Engineer: The target is an acyl carrier protein from Microbacteriaceae, with this sequence: MADRAQFLSFLEEILEAPGGSVAFESDLEELGWDSLSDLGFIAGVDERFGKTVDPERLAESETPNDLYTLVFG

The starting nanobody, numbered sequentially along its chain, is: QVQLQESGGGLVQAGGSLRLSCAASGRTARIFAMGWFRQAPGKEREFVAAISLIGGSTNYADSVKGRFTISRDNAKNTVYLQMNSLKPEDTAVYYCAATLSVTFDLIFKYWGQGTQVTVSS

In silico complex, binder last:
């Protein structure tokens, strides 16, 4: 199970955002999360954590907490 | 969270052309693909065309290849269906659809209200 800080860093890499700029309660839309981010998330979760993301559940996510739960919940 | 509005339908003679438009609003940044389906009276809704908003790849039903062209305007979250060489069998309600799901199967969950296209002989 990935460290929560490691997971946020992963999202910051996808967004090309400064360290510390993403919190679990952040709004993905306000962070600039888009369809390229979704694609990068699916690929990165497979590559880094060996897990398959359900694209339909991903499409319903609104926060980094939703993303974390999708992968590890 | 995504709303779709079609326009451009109407009555046209066989052999004529129409251009349909679909504007997306709401949470549009996560739309992966948009497309067009159609449903004639008494028939099942059938796929017409789709375009990926990331890579611009297009896909067409065999019945419309060479006659219809799907395109998009990146700046407006709008897709277009240019319909040329129209036939009476193209008569249907045309629905715009969108998916936020990154799948090869392109399972569309958001739908417009539809626009009527009537092709007279």
């Amino acid at each position: 199970m990935a460290d929560r800080a490691q997971f946020l860093s992963f999202l910051e890499e996808i967004l090309e955002a400064p360290g510390g700029s993403v919190a679990f309660e952040s709004d993905l839309e306000e962070l600039g999360w888009d369809s390229l981010s979704d694609l990068g998330f699916i690929a990165g979760v497979d590559e880094r954590f060996g897990k398959t993301v359900d694209p339909e559940r991903l499409a319903e996510s609104e926060t980094p907490n939703d993303l974390y739960t999708l992968v590890f919940g | 969270q995504v709303q779709l509005q079609e326009s451009g339908g109407g009555l046209v003679q066989a052999g004529g052309s129409l251009r349909l438009s679909c504007a997306a609003s709401g949470r549009t940044a996560r739309i992966f693909a948009m497309g067009w389906f159609r449903q004639a009276p008494g028939k099942e809704r059938e796929f017409v065309a789709a375009i990926s908003l990331i890579g611009g790849s297009t896909n067409y039903a065999d019945s419309v290849k060479g006659r219809f062209t799907i395109s998009r305007d990146n700046a407006k979250n709008t897709v277009y269906l240019q319909m040329n060489s129209l036939k009476p069998e193209d008569t249907a309600v045309y629905y715009c659809a969108a998916t936020l799901s990154v799948t090869f199967d392109l399972i569309f969950k958001y739908w417009g209200q539809g626009t009527q296209v009537t092709v007279s002989s």

Analyst: All structures and binding outcomes here are computer predictions, not measurements.

Engineer: The first variant is Arg30Ser/Leu100Val. In the binder's CDR1, Arg30 lies against the target's Trp33 and Asp34, forms a salt bridge with Asp38, and hydrogen-bonds to Ser61 and the backbones of Leu58 and Ser61. Leu100, in CDR3, grazes the target's Ala59. Is predicted binding tighter or looser?

Analyst: Far looser, and the model cannot place the binder reliably. Serine lacks arginine's reach and charge, making it the likelier cause, though this pair cannot separate the substitutions.

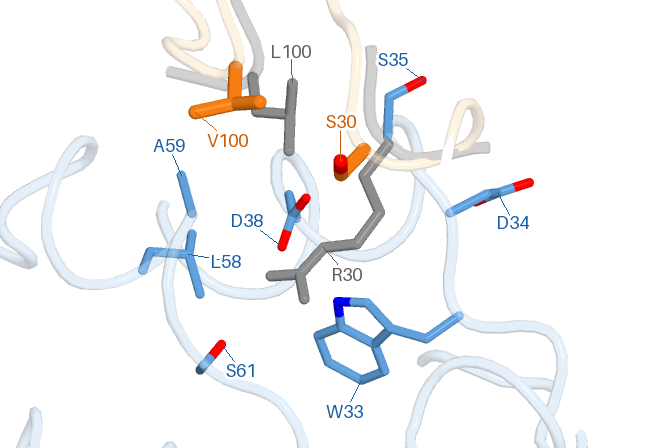
Arg30Ser/Leu100Val overlaid on the parent's pose, with old side chains gray, new ones orange and target residues, including Asp38 and Ala59, blue. Throughout, dashed lines are the polar contacts of just the one model drawn; the description keeps to bonds found in a majority of the models.

Engineer: What is the predicted outcome of Phe32His/Ser101Val? Phe32 in CDR1 brushes the target's Ser35 and Leu39, and Ser101 in CDR3 rests against its Glu56.

Analyst: An improvement, so this becomes the parent sequence. His32 only brushes Ser35, while Val101 meets both Pro55 and Glu56. A nonpolar side chain may suit that proline ring and the glutamate's carbon stem, but either substitution could be responsible.

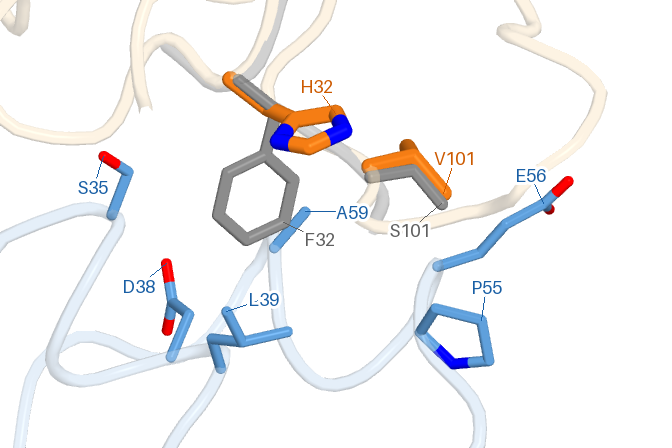
Phe32His/Ser101Val with target residues Ser35, Leu39, Pro55 and Glu56.

Engineer: Does Arg30Tyr/Leu100Tyr gain or lose predicted affinity? It replaces the arginine bridging to the target's Asp38 and the leucine near its Ala59.

Analyst: It loses heavily, with no dependable binding geometry. Tyrosine can hydrogen-bond, but its rigid, neutral ring probably cannot stand in for arginine. Added bulk at position 100 may also contribute.

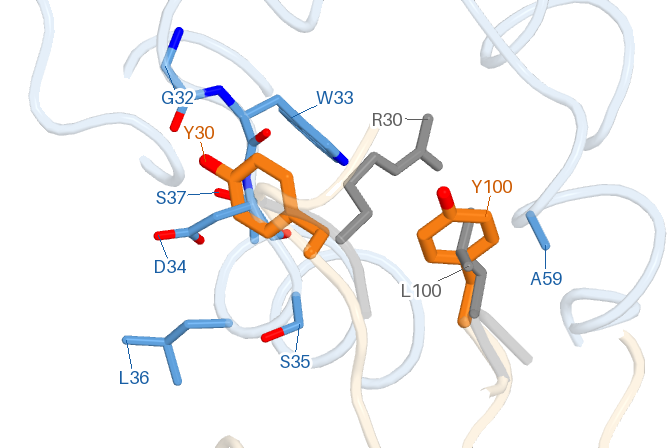
Arg30Tyr/Leu100Tyr overlaid on the parent's pose near target residues Trp33, Asp34 and Ala59.

Engineer: Ala29 in CDR1 sits against the target's Asp34 and makes a backbone-to-backbone hydrogen bond with Ser35. Is Ala29Gly expected to bind more or less tightly?

Analyst: Less tightly. The hydrogen bond survives, but the Asp34 contact disappears along with the methyl group. Glycine may also make the loop floppier.

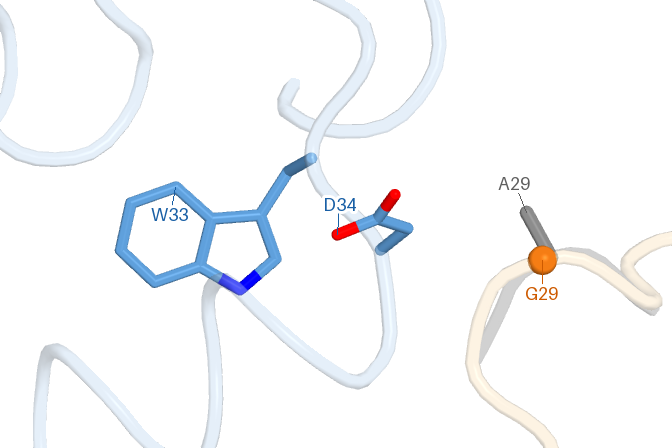
Ala29Gly beside target residues Trp33 and Asp34.

Engineer: What is predicted for Arg30Ile/Thr103Val? Arg30 links the target's Asp38 and Ser61, while Thr103 in CDR3 leans on its Pro55.

Analyst: A large reduction, and the binder's placement becomes uncertain. Isoleucine offers neither charge nor side-chain hydrogen bonds, which could account for it. Val103 cannot be judged separately.

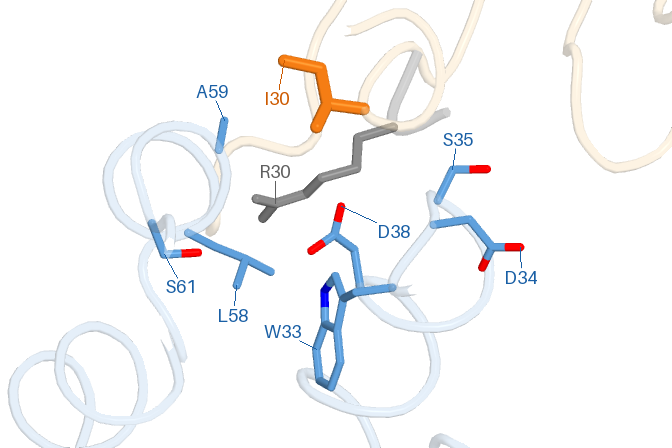
Arg30Ile overlaid on the parent's pose near target residues Asp38, Leu58 and Ser61.

Engineer: Does Arg30Ser alone, replacing the partner of the target's Asp38, Leu58 and Ser61, raise or lower predicted affinity?

Analyst: It lowers it sharply, again without a trustworthy pose. This substitution is therefore enough by itself, presumably because serine is too short to span those partners and cannot offset the aspartate's charge.

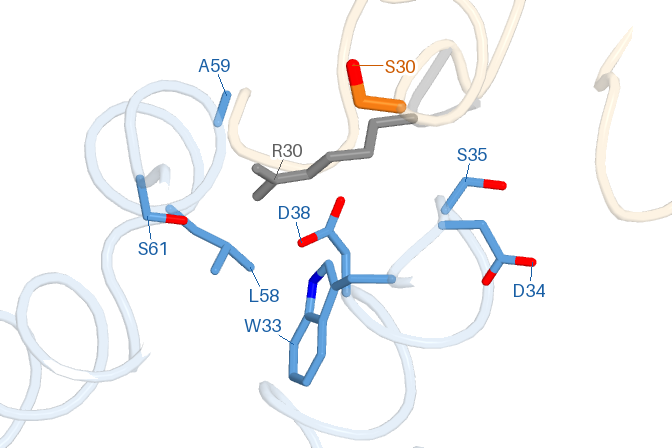
Arg30Ser overlaid on the parent's pose near target residues Trp33, Asp38 and Ser61.

Engineer: Arg30Glu/Ile54Phe changes the partner of the target's Asp38 and also a CDR2 isoleucine nestled against its Ser35, Leu36 and Leu39. Is modelled binding stronger or weaker?

Analyst: Much weaker, with no convincing arrangement of the complex. Glutamate would probably be repelled by Asp34 and Asp38. That could mask any effect of Phe54, so its fit remains unknown.

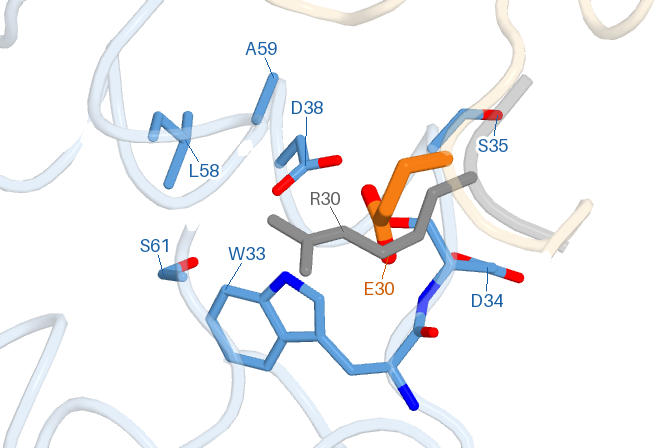
Arg30Glu overlaid on the parent's pose near target residues Asp34, Asp38 and Ser61.

Engineer: What is the computed outcome of Val101Met, where the valine touches the target's Pro55 and Glu56?

Analyst: No meaningful shift, so the parent sequence keeps valine. Methionine holds on to Glu56 but not Pro55, suggesting that this proline contact is dispensable when the side chain stays nonpolar.

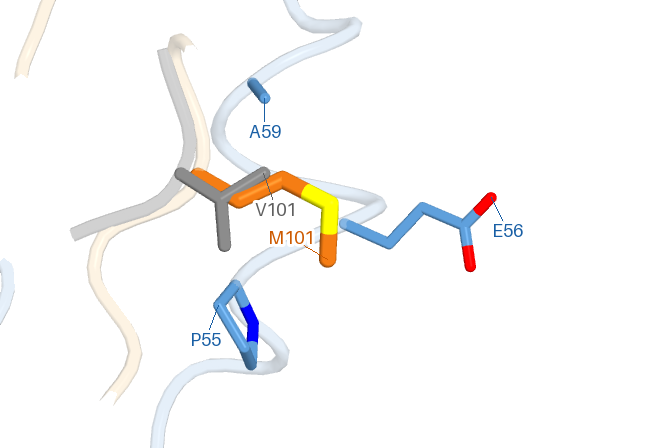
Val101Met with target residues Pro55, Glu56 and Ala59.

Engineer: Does Arg30Lys gain or lose predicted affinity? The arginine touches the target's Trp33, Asp34, Asp38, Leu58 and Ser61.

Analyst: It loses a great deal. Lysine keeps the Trp33 and Asp34 contacts, the Asp38 salt bridge and the backbone hydrogen bonds, and the binder's Arg27 gains a salt bridge to the target's Glu62. But the other hydrogen bond to Ser61 is gone. Charge alone seems insufficient: arginine's flat guanidinium group can donate hydrogen bonds across a wider span than lysine's amine.

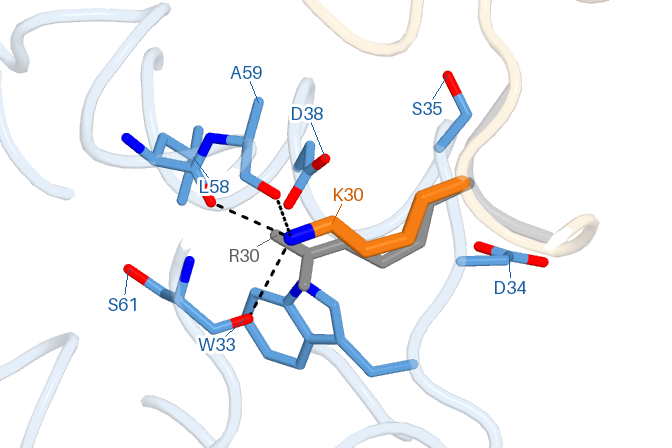
Arg30Lys with target residues Asp38, Leu58 and Ser61.

Engineer: In the parent sequence, Arg27 of CDR1 only skims the target's Glu29 and Glu62. Is Arg27Leu predicted to bind more tightly or more loosely?

Analyst: Much more loosely. Leucine retains just a faint touch on Glu29. Such light contacts hardly explain so large a drop, but a positive charge may attract these glutamates even without close contact.

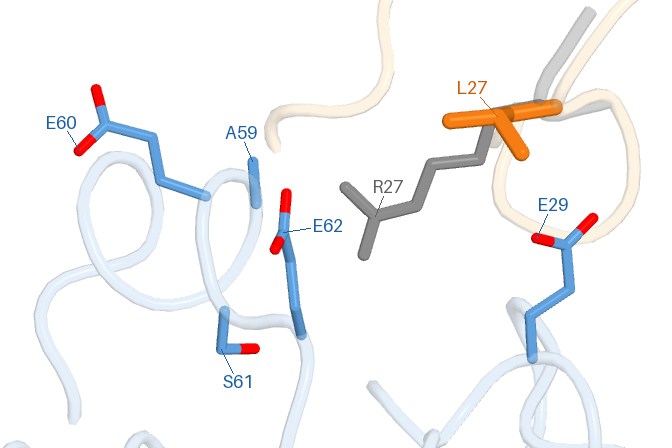
Arg27Leu with target residues Glu29 and Glu62.

Engineer: What does the model give for Leu100Met, at the edge of the target's Ala59?

Analyst: No real change in predicted binding, and leucine stays. Methionine grazes Ala59 just as lightly, so this peripheral position appears to accept a similar nonpolar side chain.

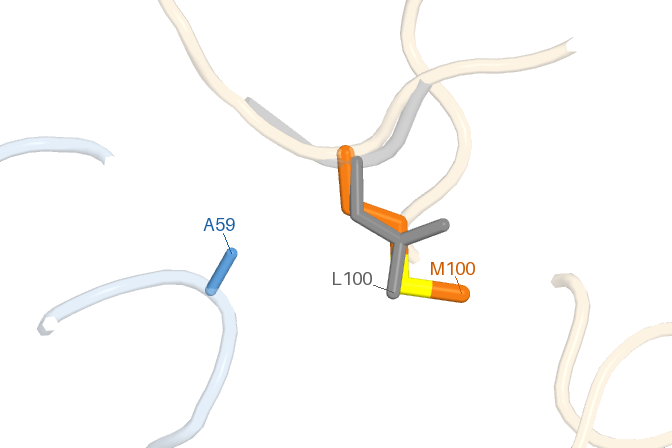
Leu100Met beside target residue Ala59.

Engineer: Leu53 in CDR2 has no consistent contact with the target. Does Leu53Ile gain or lose computed affinity?

Analyst: It gains, and Ile53 joins the parent sequence. The new side chain just reaches the target's Ser35. That is little to explain the gain, so branching closer to the backbone may also steady the loop carrying Ile54.

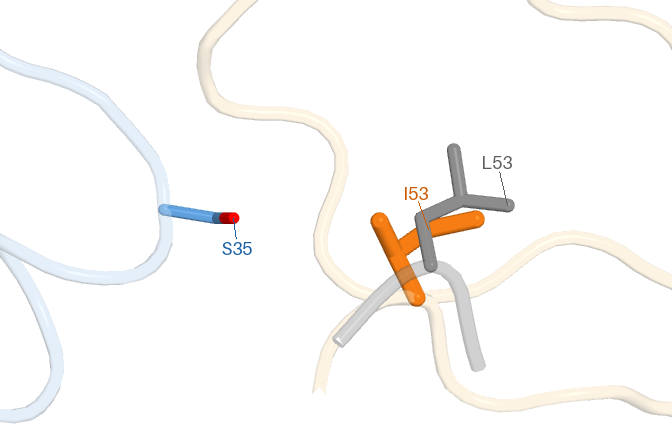
Leu53Ile beside target residue Ser35.

Engineer: Arg30Pro/Thr103Ser replaces the residues facing the target's Asp38 and Pro55, respectively. Is binding expected to tighten or loosen?

Analyst: To loosen greatly, with no reliable docked position. Proline removes arginine's polar interactions and may distort CDR1. The role of Ser103 cannot be separated from that.

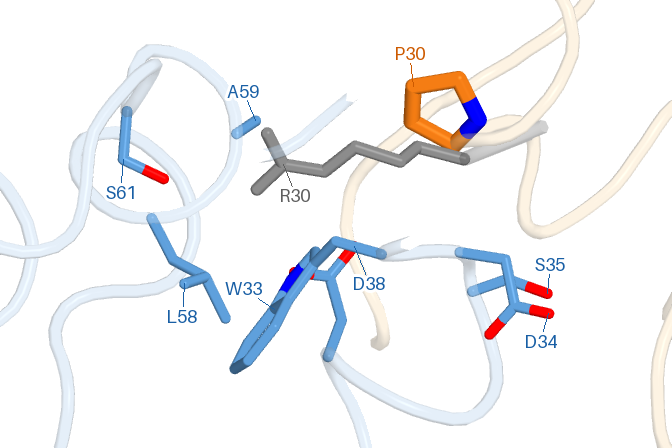
Arg30Pro overlaid on the parent's pose near target residues Trp33, Asp38 and Ser61.

Engineer: What is the predicted outcome of Ser52Leu? This CDR2 serine makes no lasting contact with the target.

Analyst: An improvement, and Leu52 is carried forward. It makes no lasting contact either, and the binder's Arg27 loses its packing against the target's Glu29. The contacts do not explain the gain, though leucine might support the loops from within the nanobody.

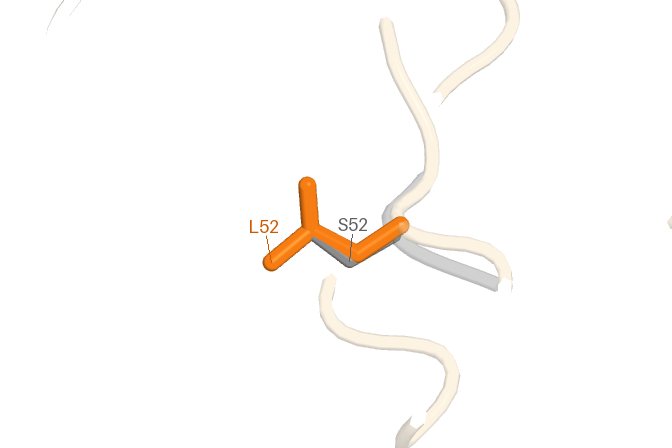
Ser52Leu, with no target residue near enough to be drawn.

Engineer: Arg30Ser/Lys109Asn changes the residues forming salt bridges with the target's Asp38 and, from CDR3, its Glu56. Does modelled affinity rise or fall?

Analyst: It falls steeply, and the pose is uncertain. Neither replacement can form a salt bridge. Since Arg30Ser alone does comparable damage in an earlier parent, this says little about Lys109.

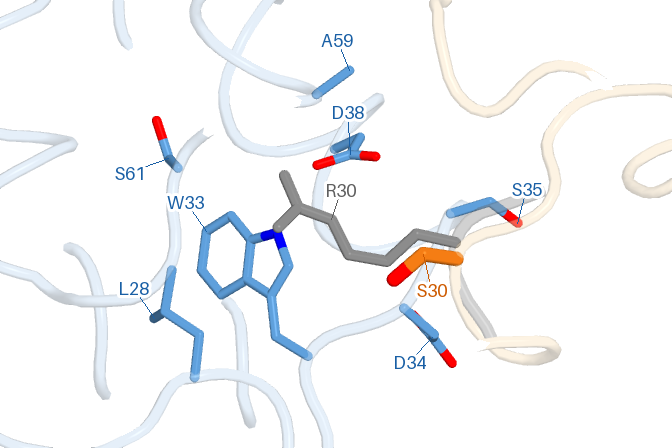
Arg30Ser with target residues Trp33, Asp34, Asp38 and Ser61.

Engineer: Phe104 in CDR3 has no persistent target contact. Is Phe104Ile predicted to bind more or less tightly?

Analyst: Neither; it is predicted to bind about as well, so phenylalanine remains. Isoleucine also stays clear of the target, which probably explains the indifference.

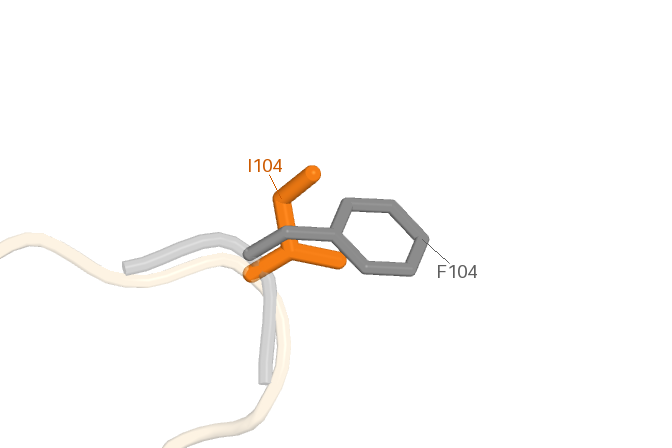
Phe104Ile, with no target residue close enough to show.

Engineer: What is the predicted outcome of Ile53Leu/Val101Ser? It restores the starting residues where Ile53 brushes the target's Ser35 and Val101 meets its Pro55 and Glu56.

Analyst: A large reduction. Leu53 loses Ser35, and Ser101 keeps only Glu56. The binder's Ile54 also lets go of the target's Leu39, while Val102 shifts from the target's Ile42 to Leu39. This suggests a disturbed hydrophobic fit, although the loss cannot be divided between the substitutions.

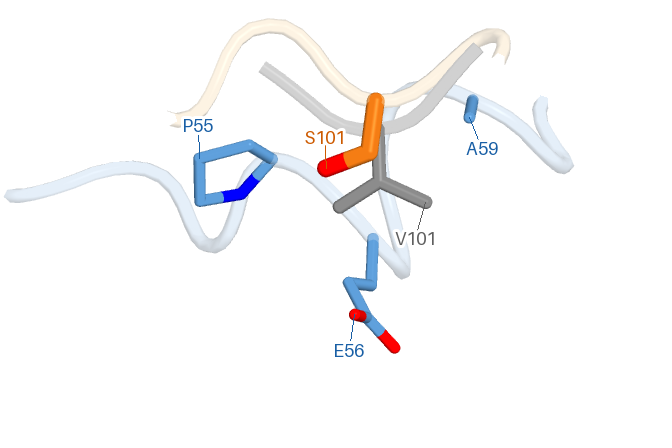
Val101Ser with target residues Pro55, Glu56 and Ala59.

Engineer: Which design is best overall?

Analyst: The one carrying Phe32His/Ser52Leu/Leu53Ile/Ser101Val, which has a confidently modelled interface and is predicted to bind far better than the start: QVQLQESGGGLVQAGGSLRLSCAASGRTARIHAMGWFRQAPGKEREFVAAILIIGGSTNYADSVKGRFTISRDNAKNTVYLQMNSLKPEDTAVYYCAATLVVTFDLIFKYWGQGTQVTVSS

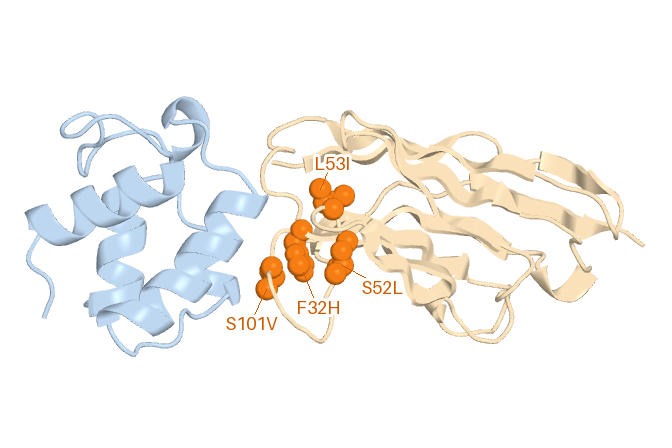
The whole final complex, with the target pale blue, the binder pale orange and side chains that differ from the start as orange spheres.

Engineer: What does this target want from a binder?

Analyst: The predictions favor positive charge precisely placed on an acidic surface. Above all, they favor arginine at binder position 30, where it joins the target's Asp38, Leu58 and Ser61 while lying against Trp33 and Asp34. Arg27 also matters, bridging to the target's Glu29 and Glu62 in the final design, and alanine is preferred to glycine at 29. Lys109 pairs with the target's Glu56, though its value is never isolated.

Alongside these, the favored design presents largely nonpolar side chains: Ile54 to the target's Leu36 and Leu39, Val102 to Ile42, and Val101 and Thr103 to Pro55. Of these positions, only 101 is varied alone, and it accepts methionine too. Leu52 and Ile53 help with little or no direct contact, while positions 100 and 104 tolerate the nonpolar swaps tried singly.

The predictions argue against replacing Arg30, even with lysine, against trading Arg27 for leucine, and against returning to Leu53 and Ser101 together.